The starting design was a nanobody modelled against a ParB N-terminal domain-containing protein from Pseudomonadota.

Target sequence: MAKNSLDAYGAAGKTNLLFFDPEKLVLVTDKTSPLYDDRVHLPVDEMMAHNIDYQGIVMPIEISKNPETGDVEVVVGRQRVKACRLANIWRKERGAAPRQVPAIVFKGKREYALDAIVSDVKRI

Starting nanobody, numbered sequentially rather than by an antibody scheme: EVQLVESGGGLVQTGDSLRLSCAASGSISDIDLVAWFRQAPGKQRELVARVLSRGSTTYADFAKVRFTISRDTAKQTVYLQMSSLRPEDTAVYYCAVYKDFKSYWGQGTQVTVSS

Here is the predicted structure of the unmutated complex.
């Protein structure tokens, strides 16, 4: 019954639904990493941060654990993490609870993660 | 895709009122967030006001009393009504919208308030 209950509540896709402090997620900047994407250097999207302040992150990001360092690295959603960090600065200033980042584990091979991106929306 | 064009800026005197308009190429009823920002020379861009999808508004402290953000979905237009203008309100004013995980910005309109 317990195994069936986990499956009924999303064992496959939903049991990987995790929540992170955005400061604990790693935005990869090492150009030799298969997870590197030069968009990591884009300025934070201030309008996205205002939206996250208002309603949180609705669509989960995708993450992968680095097997060598143990870091939780972002595969999809770099801009959402950056915007959530900015929103949390504002929220701290007014005494509001910080927003957390909903995440799912990226299922593909890390070496081909960016080749598997299928839309511009996911690449943000 | 949303394209935004601001208008209504210009040179005015201290104490004057001015209404800025932002014409959108798409429906603004489907937009998650609409906002006005301003940037004075040599300063960082700052929020003036925002309107959320449910109609809740937030204003910067300097704008709370003197400025009103609104939108007219029939005309696909967002407004910033500014009253009791002061020289420190001199800036380029930008409208922006957030839709479908993307932000869109207008080109800006100059407001200059003389003493």
């Amino acid at each position: 019954m317990a195994k069936n209950s986990l499956d009924a509540y999303g064992a496959a896709g939903k049991t990987n639904l995790l929540f992170f402090d955005p400061e604990k997620l790693v935005l990869v900047t090492d150009k030799t990493s298969p997870l590197y994407d030069d968009r990591v250097h884009l300025p934070v999207d201030e309008m996205m941060a205002h939206n996250i302040d208002y309603q949180g992150i609705v669509m989960p990001i995708e993450i992968s654990k680095n097997p060598e360092t143990g870091d939780v690295e972002v595969v999809v959603g770099r801009q959402r993490v950056k915007a959530c960090r900015l929103a949390n600065i504002w929220r701290k200033e007014r005494g509001a609870a910080p927003r957390q980042v909903p995440a799912i584990v990226f299922k593909g091979k890390r070496e081909y993660a960016l080749d598997a991106i299928v839309s511009d929306v996911k690449r943000i | 895709e949303v394209q935004l064009v601001e208008s209504g800026g210009g040179l005015v005197q201290t104490g004057d009122s001015l209404r800025l308009s932002c014409a959108a190429s798409g429906s603004i009823s489907d937009i998650d967030l609409v906002a006005w920002f301003r940037q004075a020379p040599g300063k960082q861009r700052e929020l003036v006001a925002r309107v959320l999808s449910r109609g809740s508004t937030t204003y910067a402290d300097f704008a709370k009393v003197r400025f009103t953000i609104s939108r007219d979905t029939a005309k696909q237009t967002v407004y910033l009504q500014m009253s009791s203008l002061r020289p420190e309100d001199t800036a380029v004013y930008y409208c922006a919208v957030y839709k479908d995980f993307k932000s869109y910005w207008g080109q800006g309109t100059q407001v200059t308030v003389s003493s």

All structures and binding outcomes here were predictions, with no laboratory measurements behind them.

The nanobody lay along a helical stretch of the target. Its L33, A35, F37, A96, Y98 and S103 gathered around target M47. Nanobody L47 and R50 met target H50, while salt bridges joined nanobody R45 to target E46 and nanobody R50 to target D53. This design was the initial running best, and every replacement was made in the nanobody.

The first mutant, L52I, changed a CDR2 leucine that rested against target Y54. It was predicted to boost binding and became the running best. Isoleucine kept that contact, and nanobody F37 gained one with target H50. Branching nearer the backbone may have let the surfaces settle differently.

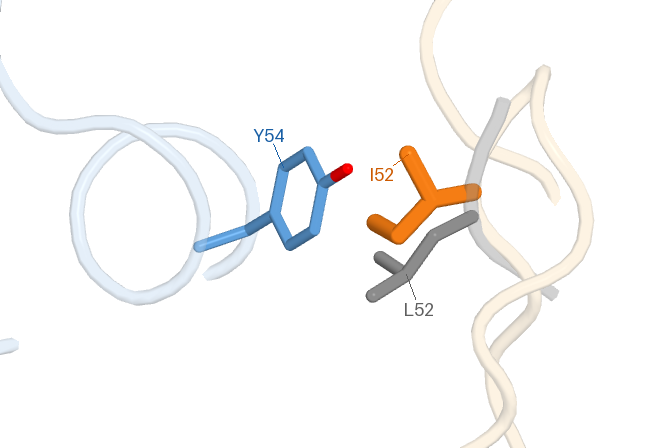
L52I beside target Y54, with the old side chain gray, the new one orange and target residues blue. The close-ups each come from a single predicted structure, whose polar contacts are dashed; the text follows the consensus of the predictions, so the two can differ.

A35D/Y98F altered a CDR1 alanine touching target M47 and a CDR3 tyrosine touching target M47, M48 and N51. The pair ranked far worse, with no reliable binding pose. Burying a charge against methionine could have been costly, as could losing the tyrosine hydroxyl, but the effects were inseparable.

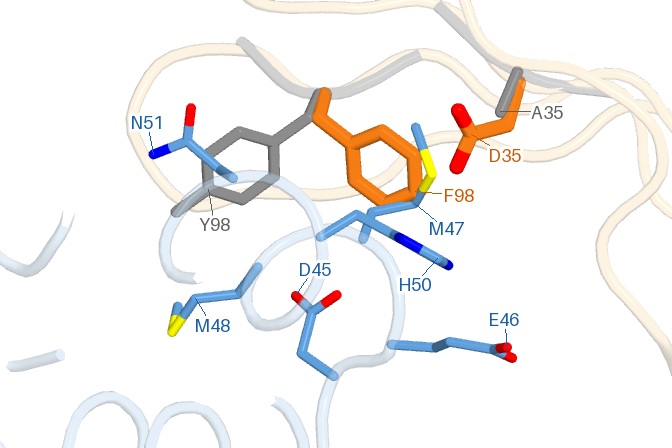
A35D/Y98F overlaid on the earlier pose, near target M47, M48 and N51.

A96G removed a CDR3 methyl group that lay against target M47. This was computed to be unfavorable. Glycine only grazed the methionine, suggesting that even this small piece of nonpolar packing mattered.

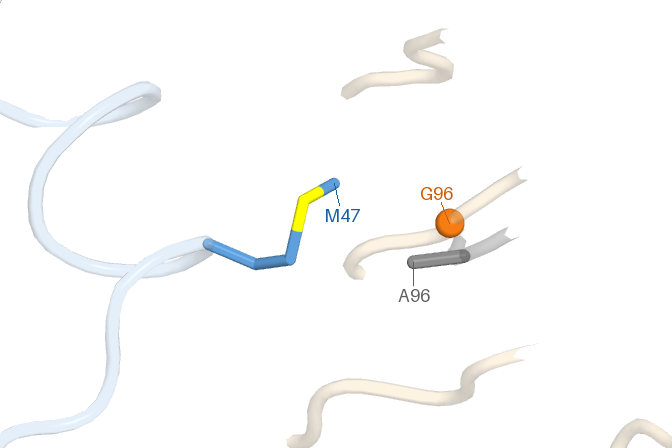
A96G beside target M47.

S53Y put an aromatic ring on a CDR2 position that had no consistent contact with the target. The replacement was predicted to be neutral and was not kept. Tyrosine found no lasting partner either, which probably explained the indifference.

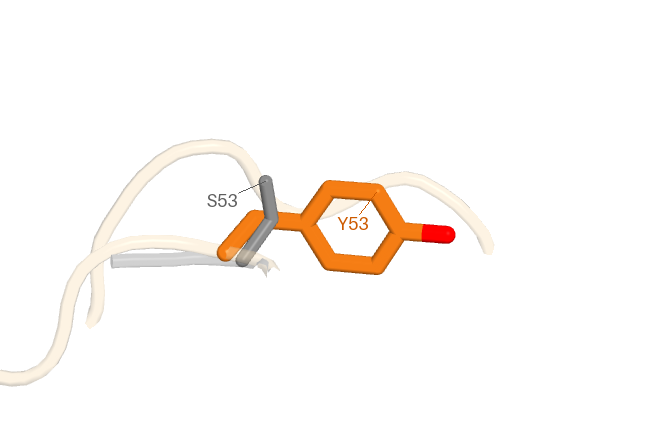
S53Y, with no target residue near enough to draw.

I52M/F101L changed the isoleucine against target Y54 and a CDR3 phenylalanine against target M59 and I124. Predicted to be beneficial, it became the running best. Methionine stayed on target Y54, joined by nanobody S56, while leucine only brushed target M48, R80 and I124. Nanobody F37 lost target H50, and nanobody R45 lost its salt bridge. These contacts did not readily explain the gain, and neither replacement could claim it alone.

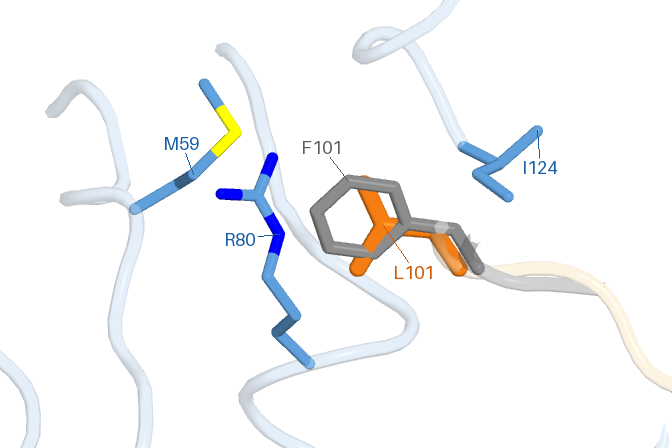
F101L among target M59, R80 and I124.

Y98W enlarged the ring that lay across target M47, M48 and N51. The mutant ranked far worse, and no dependable pose emerged. Tryptophan remained aromatic, but its broader double ring may not have matched the surface that tyrosine covered.

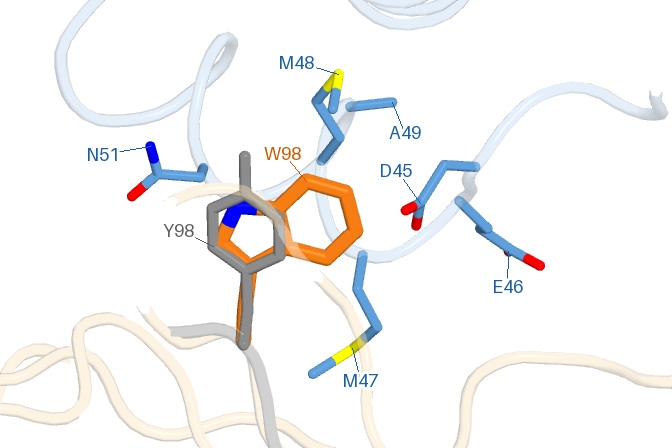
Y98W overlaid on the earlier pose, near target M47, M48 and N51.

L33E/Y98K introduced charges at that tyrosine and at a CDR1 leucine touching target M47, H50 and N51. It was predicted to diminish binding sharply, and its placement became uncertain. Charged groups would plausibly pay to shed water beside the methionines, though either replacement might have been responsible.

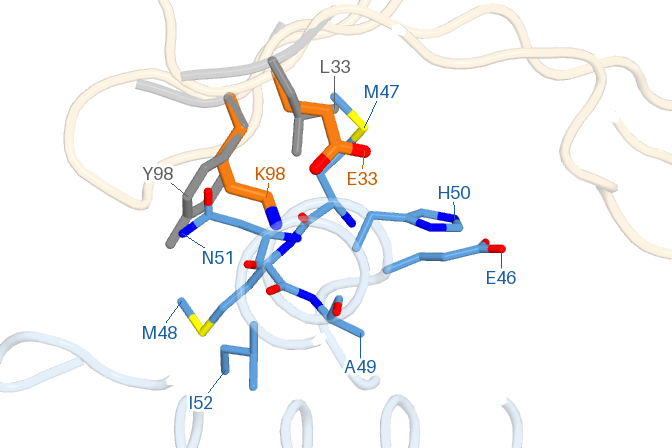
L33E/Y98K overlaid on the earlier pose, near target M47, M48, H50 and N51.

Y98T put a small polar side chain in place of the ring on target M47, M48 and N51. The change was computed to be highly unfavorable, with no convincing pose. Threonine offered a hydroxyl, but presumably lacked the reach and flat face to span those residues.

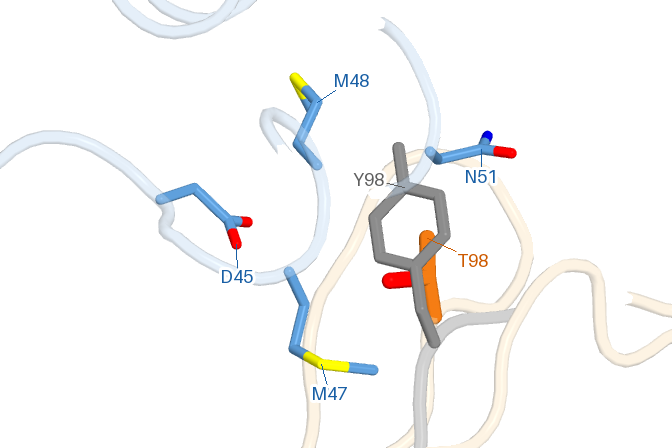
Y98T near target M47, M48 and N51.

M52L/Y98I restored the original leucine opposite target Y54 and replaced the tyrosine on target M47, M48 and N51 with isoleucine. This mutant ranked far worse and could not be placed reliably. Leucine had supported a pose in the starting design, so suspicion fell on isoleucine, which was nonpolar but lacked tyrosine's shape.

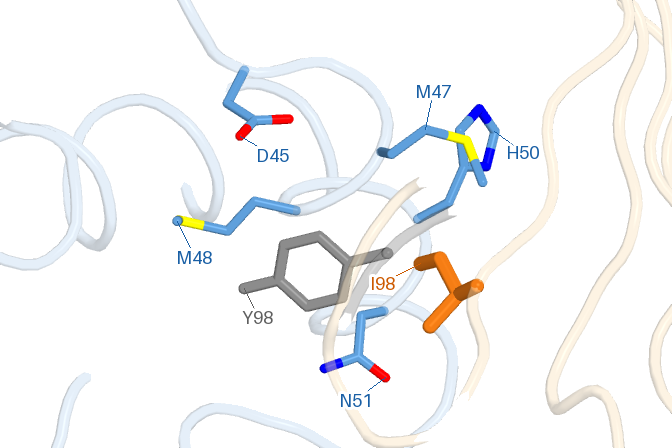
Y98I near target M47, M48 and N51.

R50N shortened a CDR2 arginine that packed against target H50, hydrogen-bonded to its side chain and backbone, and formed a salt bridge with target D53. It was predicted to be strongly deleterious, leaving the pose unresolved. Asparagine could still form hydrogen bonds, but probably needed arginine's length and charge to serve both partners.

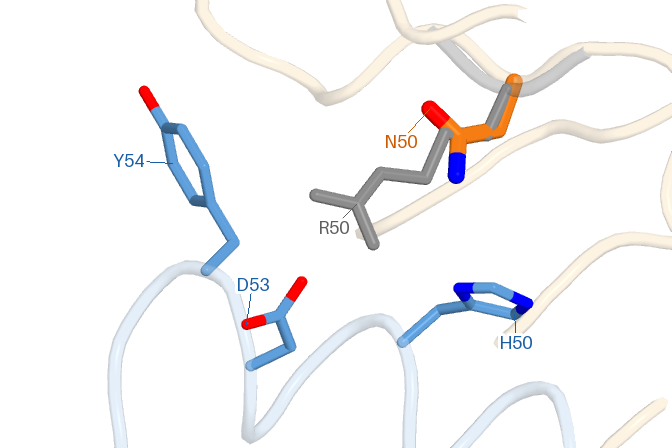
R50N overlaid on the earlier pose, near target H50, D53 and Y54.

M52Y exchanged the flexible methionine on target Y54 for an aromatic ring. The mutant ranked worse, even though tyrosine kept that contact and added a hydrogen bond to the backbone of target H50. Accommodating a rigid, bulky group may have cost more than the bond returned.

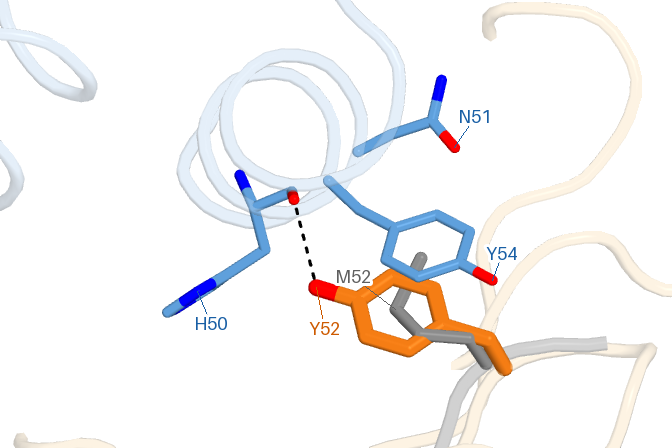
M52Y beside target H50, N51 and Y54.

R50Y placed tyrosine where arginine had engaged target H50 and D53. It was predicted to diminish binding severely, and no trustworthy pose remained. Like asparagine, tyrosine could not form the salt bridge, suggesting that size and hydrogen bonding did not substitute for a well-placed positive charge.

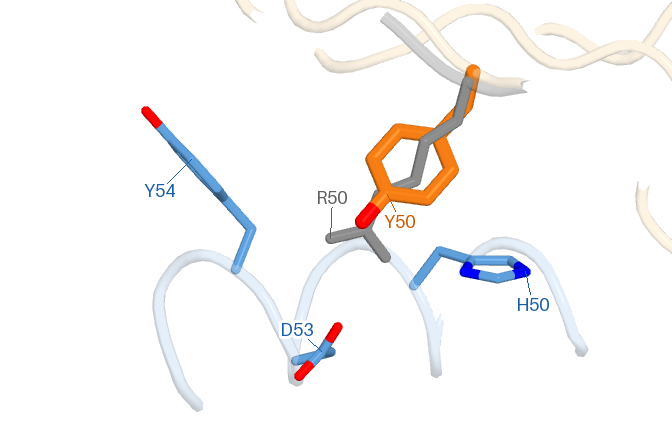
R50Y overlaid on the earlier pose, near target H50, D53 and Y54.

M52G removed the side chain that leaned on target Y54. This was computed to be favorable, and the mutant became the running best. Glycine itself hardly reached the tyrosine, but nanobody L33 now packed against it, nanobody D32 hydrogen-bonded to target Q55, and nanobody F37 regained target H50. Clearing space apparently let the neighboring residues close in.

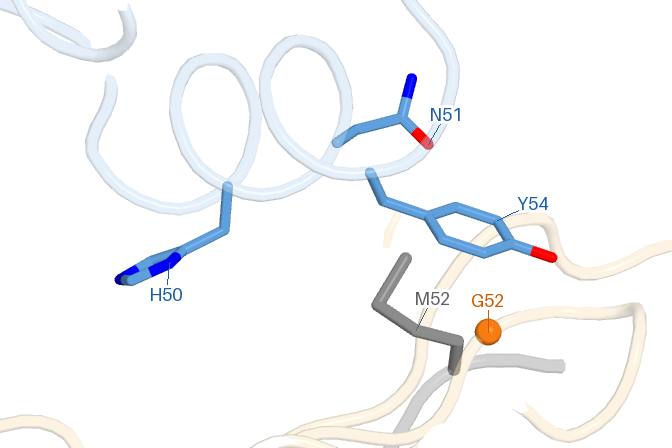
M52G near target H50, N51 and Y54.

G52R/A96T enlarged both the glycine skimming target Y54 and the alanine against target M47. The combination ranked far worse, without a credible pose. Arginine may have refilled the cleared space, or threonine may have crowded the methionine, and this mutant could not distinguish the two.

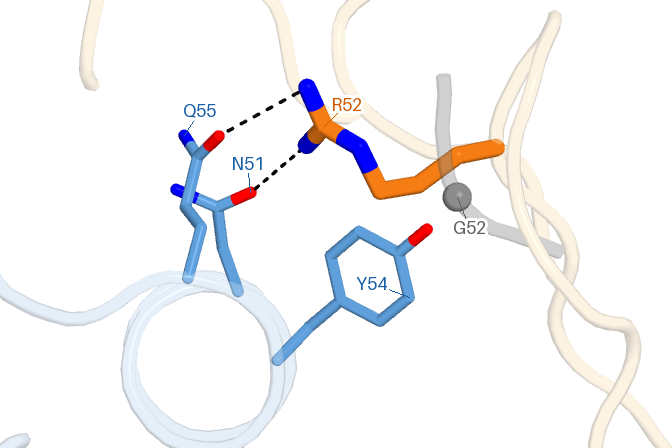
G52R near target N51, Y54 and Q55.

S53R replaced a serine that, in the running best, now hydrogen-bonded to target Y54 through both its backbone and its side chain. The prediction was neutral, so serine stayed. Arginine preserved only the backbone bond, which suggested that the side chain here contributed little.

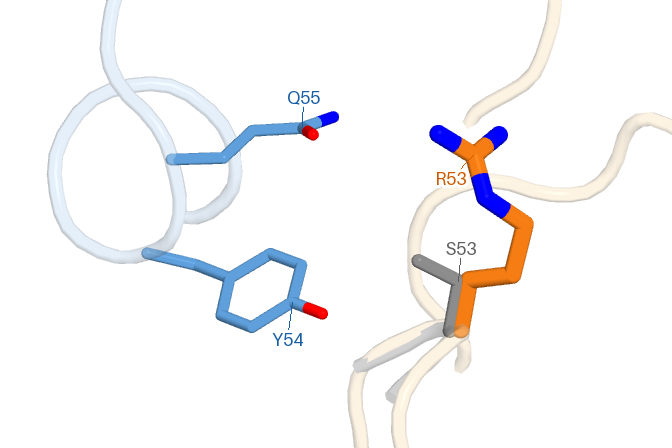
S53R beside target Y54 and Q55.

A35F put a large ring in place of the alanine against target M47. It was predicted to be strongly deleterious. Phenylalanine touched target M47 and H50, but nanobody L33 lost target M47, nanobody F37 lost target E46, and nanobody D32 lost its bond to target Q55. The ring seemed to wedge the surrounding contacts apart.

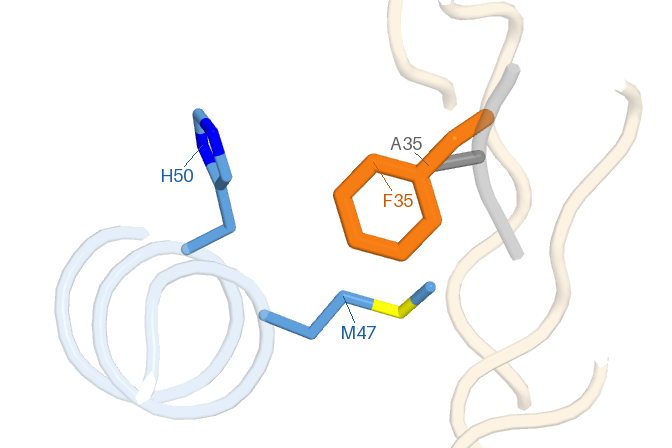
A35F against target M47 and H50.

L33H/G52R changed the leucine spanning target M47, H50, N51 and Y54, along with the glycine just short of Y54. The pair was computed to be very unfavorable, and the pose was no longer well defined. Histidine's polarity or arginine's bulk could have disturbed the packing, but neither was tested alone.

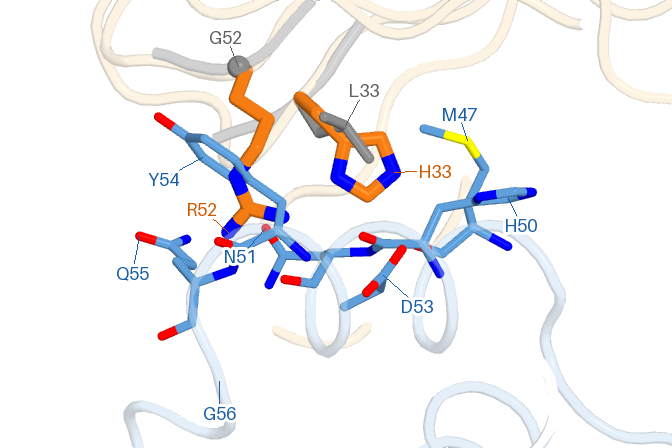
L33H/G52R overlaid on the earlier pose, near target M47, H50, N51 and Y54.

D32L swapped the CDR1 aspartate hydrogen-bonded to target Q55 for a nonpolar residue of similar size. This mutant ranked worse. Leucine still touched the glutamine but could not accept its hydrogen bond, and target Y54 lost a bond to nanobody S53 and packing with nanobody S56. The aspartate may have helped steady this edge of the interface.

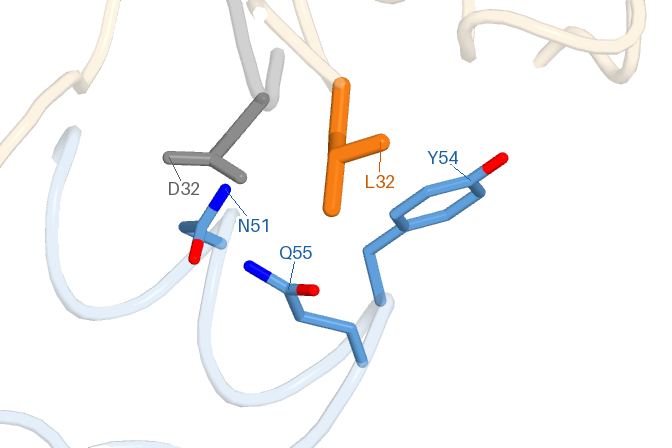
D32L near target N51, Y54 and Q55.

The best design overall was therefore the M52G mutant, which differed from the start by L52G/F101L. It ranked far better than the starting nanobody and had a confidently predicted interface.

Final sequence: EVQLVESGGGLVQTGDSLRLSCAASGSISDIDLVAWFRQAPGKQRELVARVGSRGSTTYADFAKVRFTISRDTAKQTVYLQMSSLRPEDTAVYYCAVYKDLKSYWGQGTQVTVSS

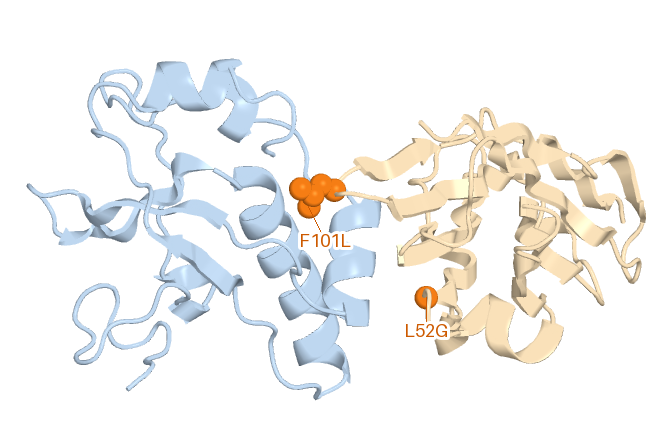
The whole final complex, with the target pale blue, the nanobody pale orange and side chains that differ from the start as orange spheres.

The predictions favored a snug, largely nonpolar surround for target M47, with leucine at nanobody position 33 and alanine at 35 and 96, backed by framework F37 and W105. Enlarging position 35 or trimming position 96 was unfavorable, as was every mutant that put a charge around this methionine. Nanobody position 98 favored tyrosine across target M47, M48 and N51, with neither tryptophan nor threonine able to stand in.

Along the same helix, the predictions favored specific polar partners: nanobody R50 for target H50 and D53, and nanobody D32 for target Q55. Nanobody R45 and S103 also paired with target E46 and D45, respectively, though neither was varied. Opposite target Y54, glycine did best at nanobody position 52, while position 53 tolerated large side chains without gain. Leucine at nanobody position 101 lay against target M59, R80 and I124, but its own contribution remained unknown. Above all, the predictions favored keeping nanobody R50 and Y98 and avoiding bulk at positions 35 and 52, where an added contact did not make up for the likely crowding.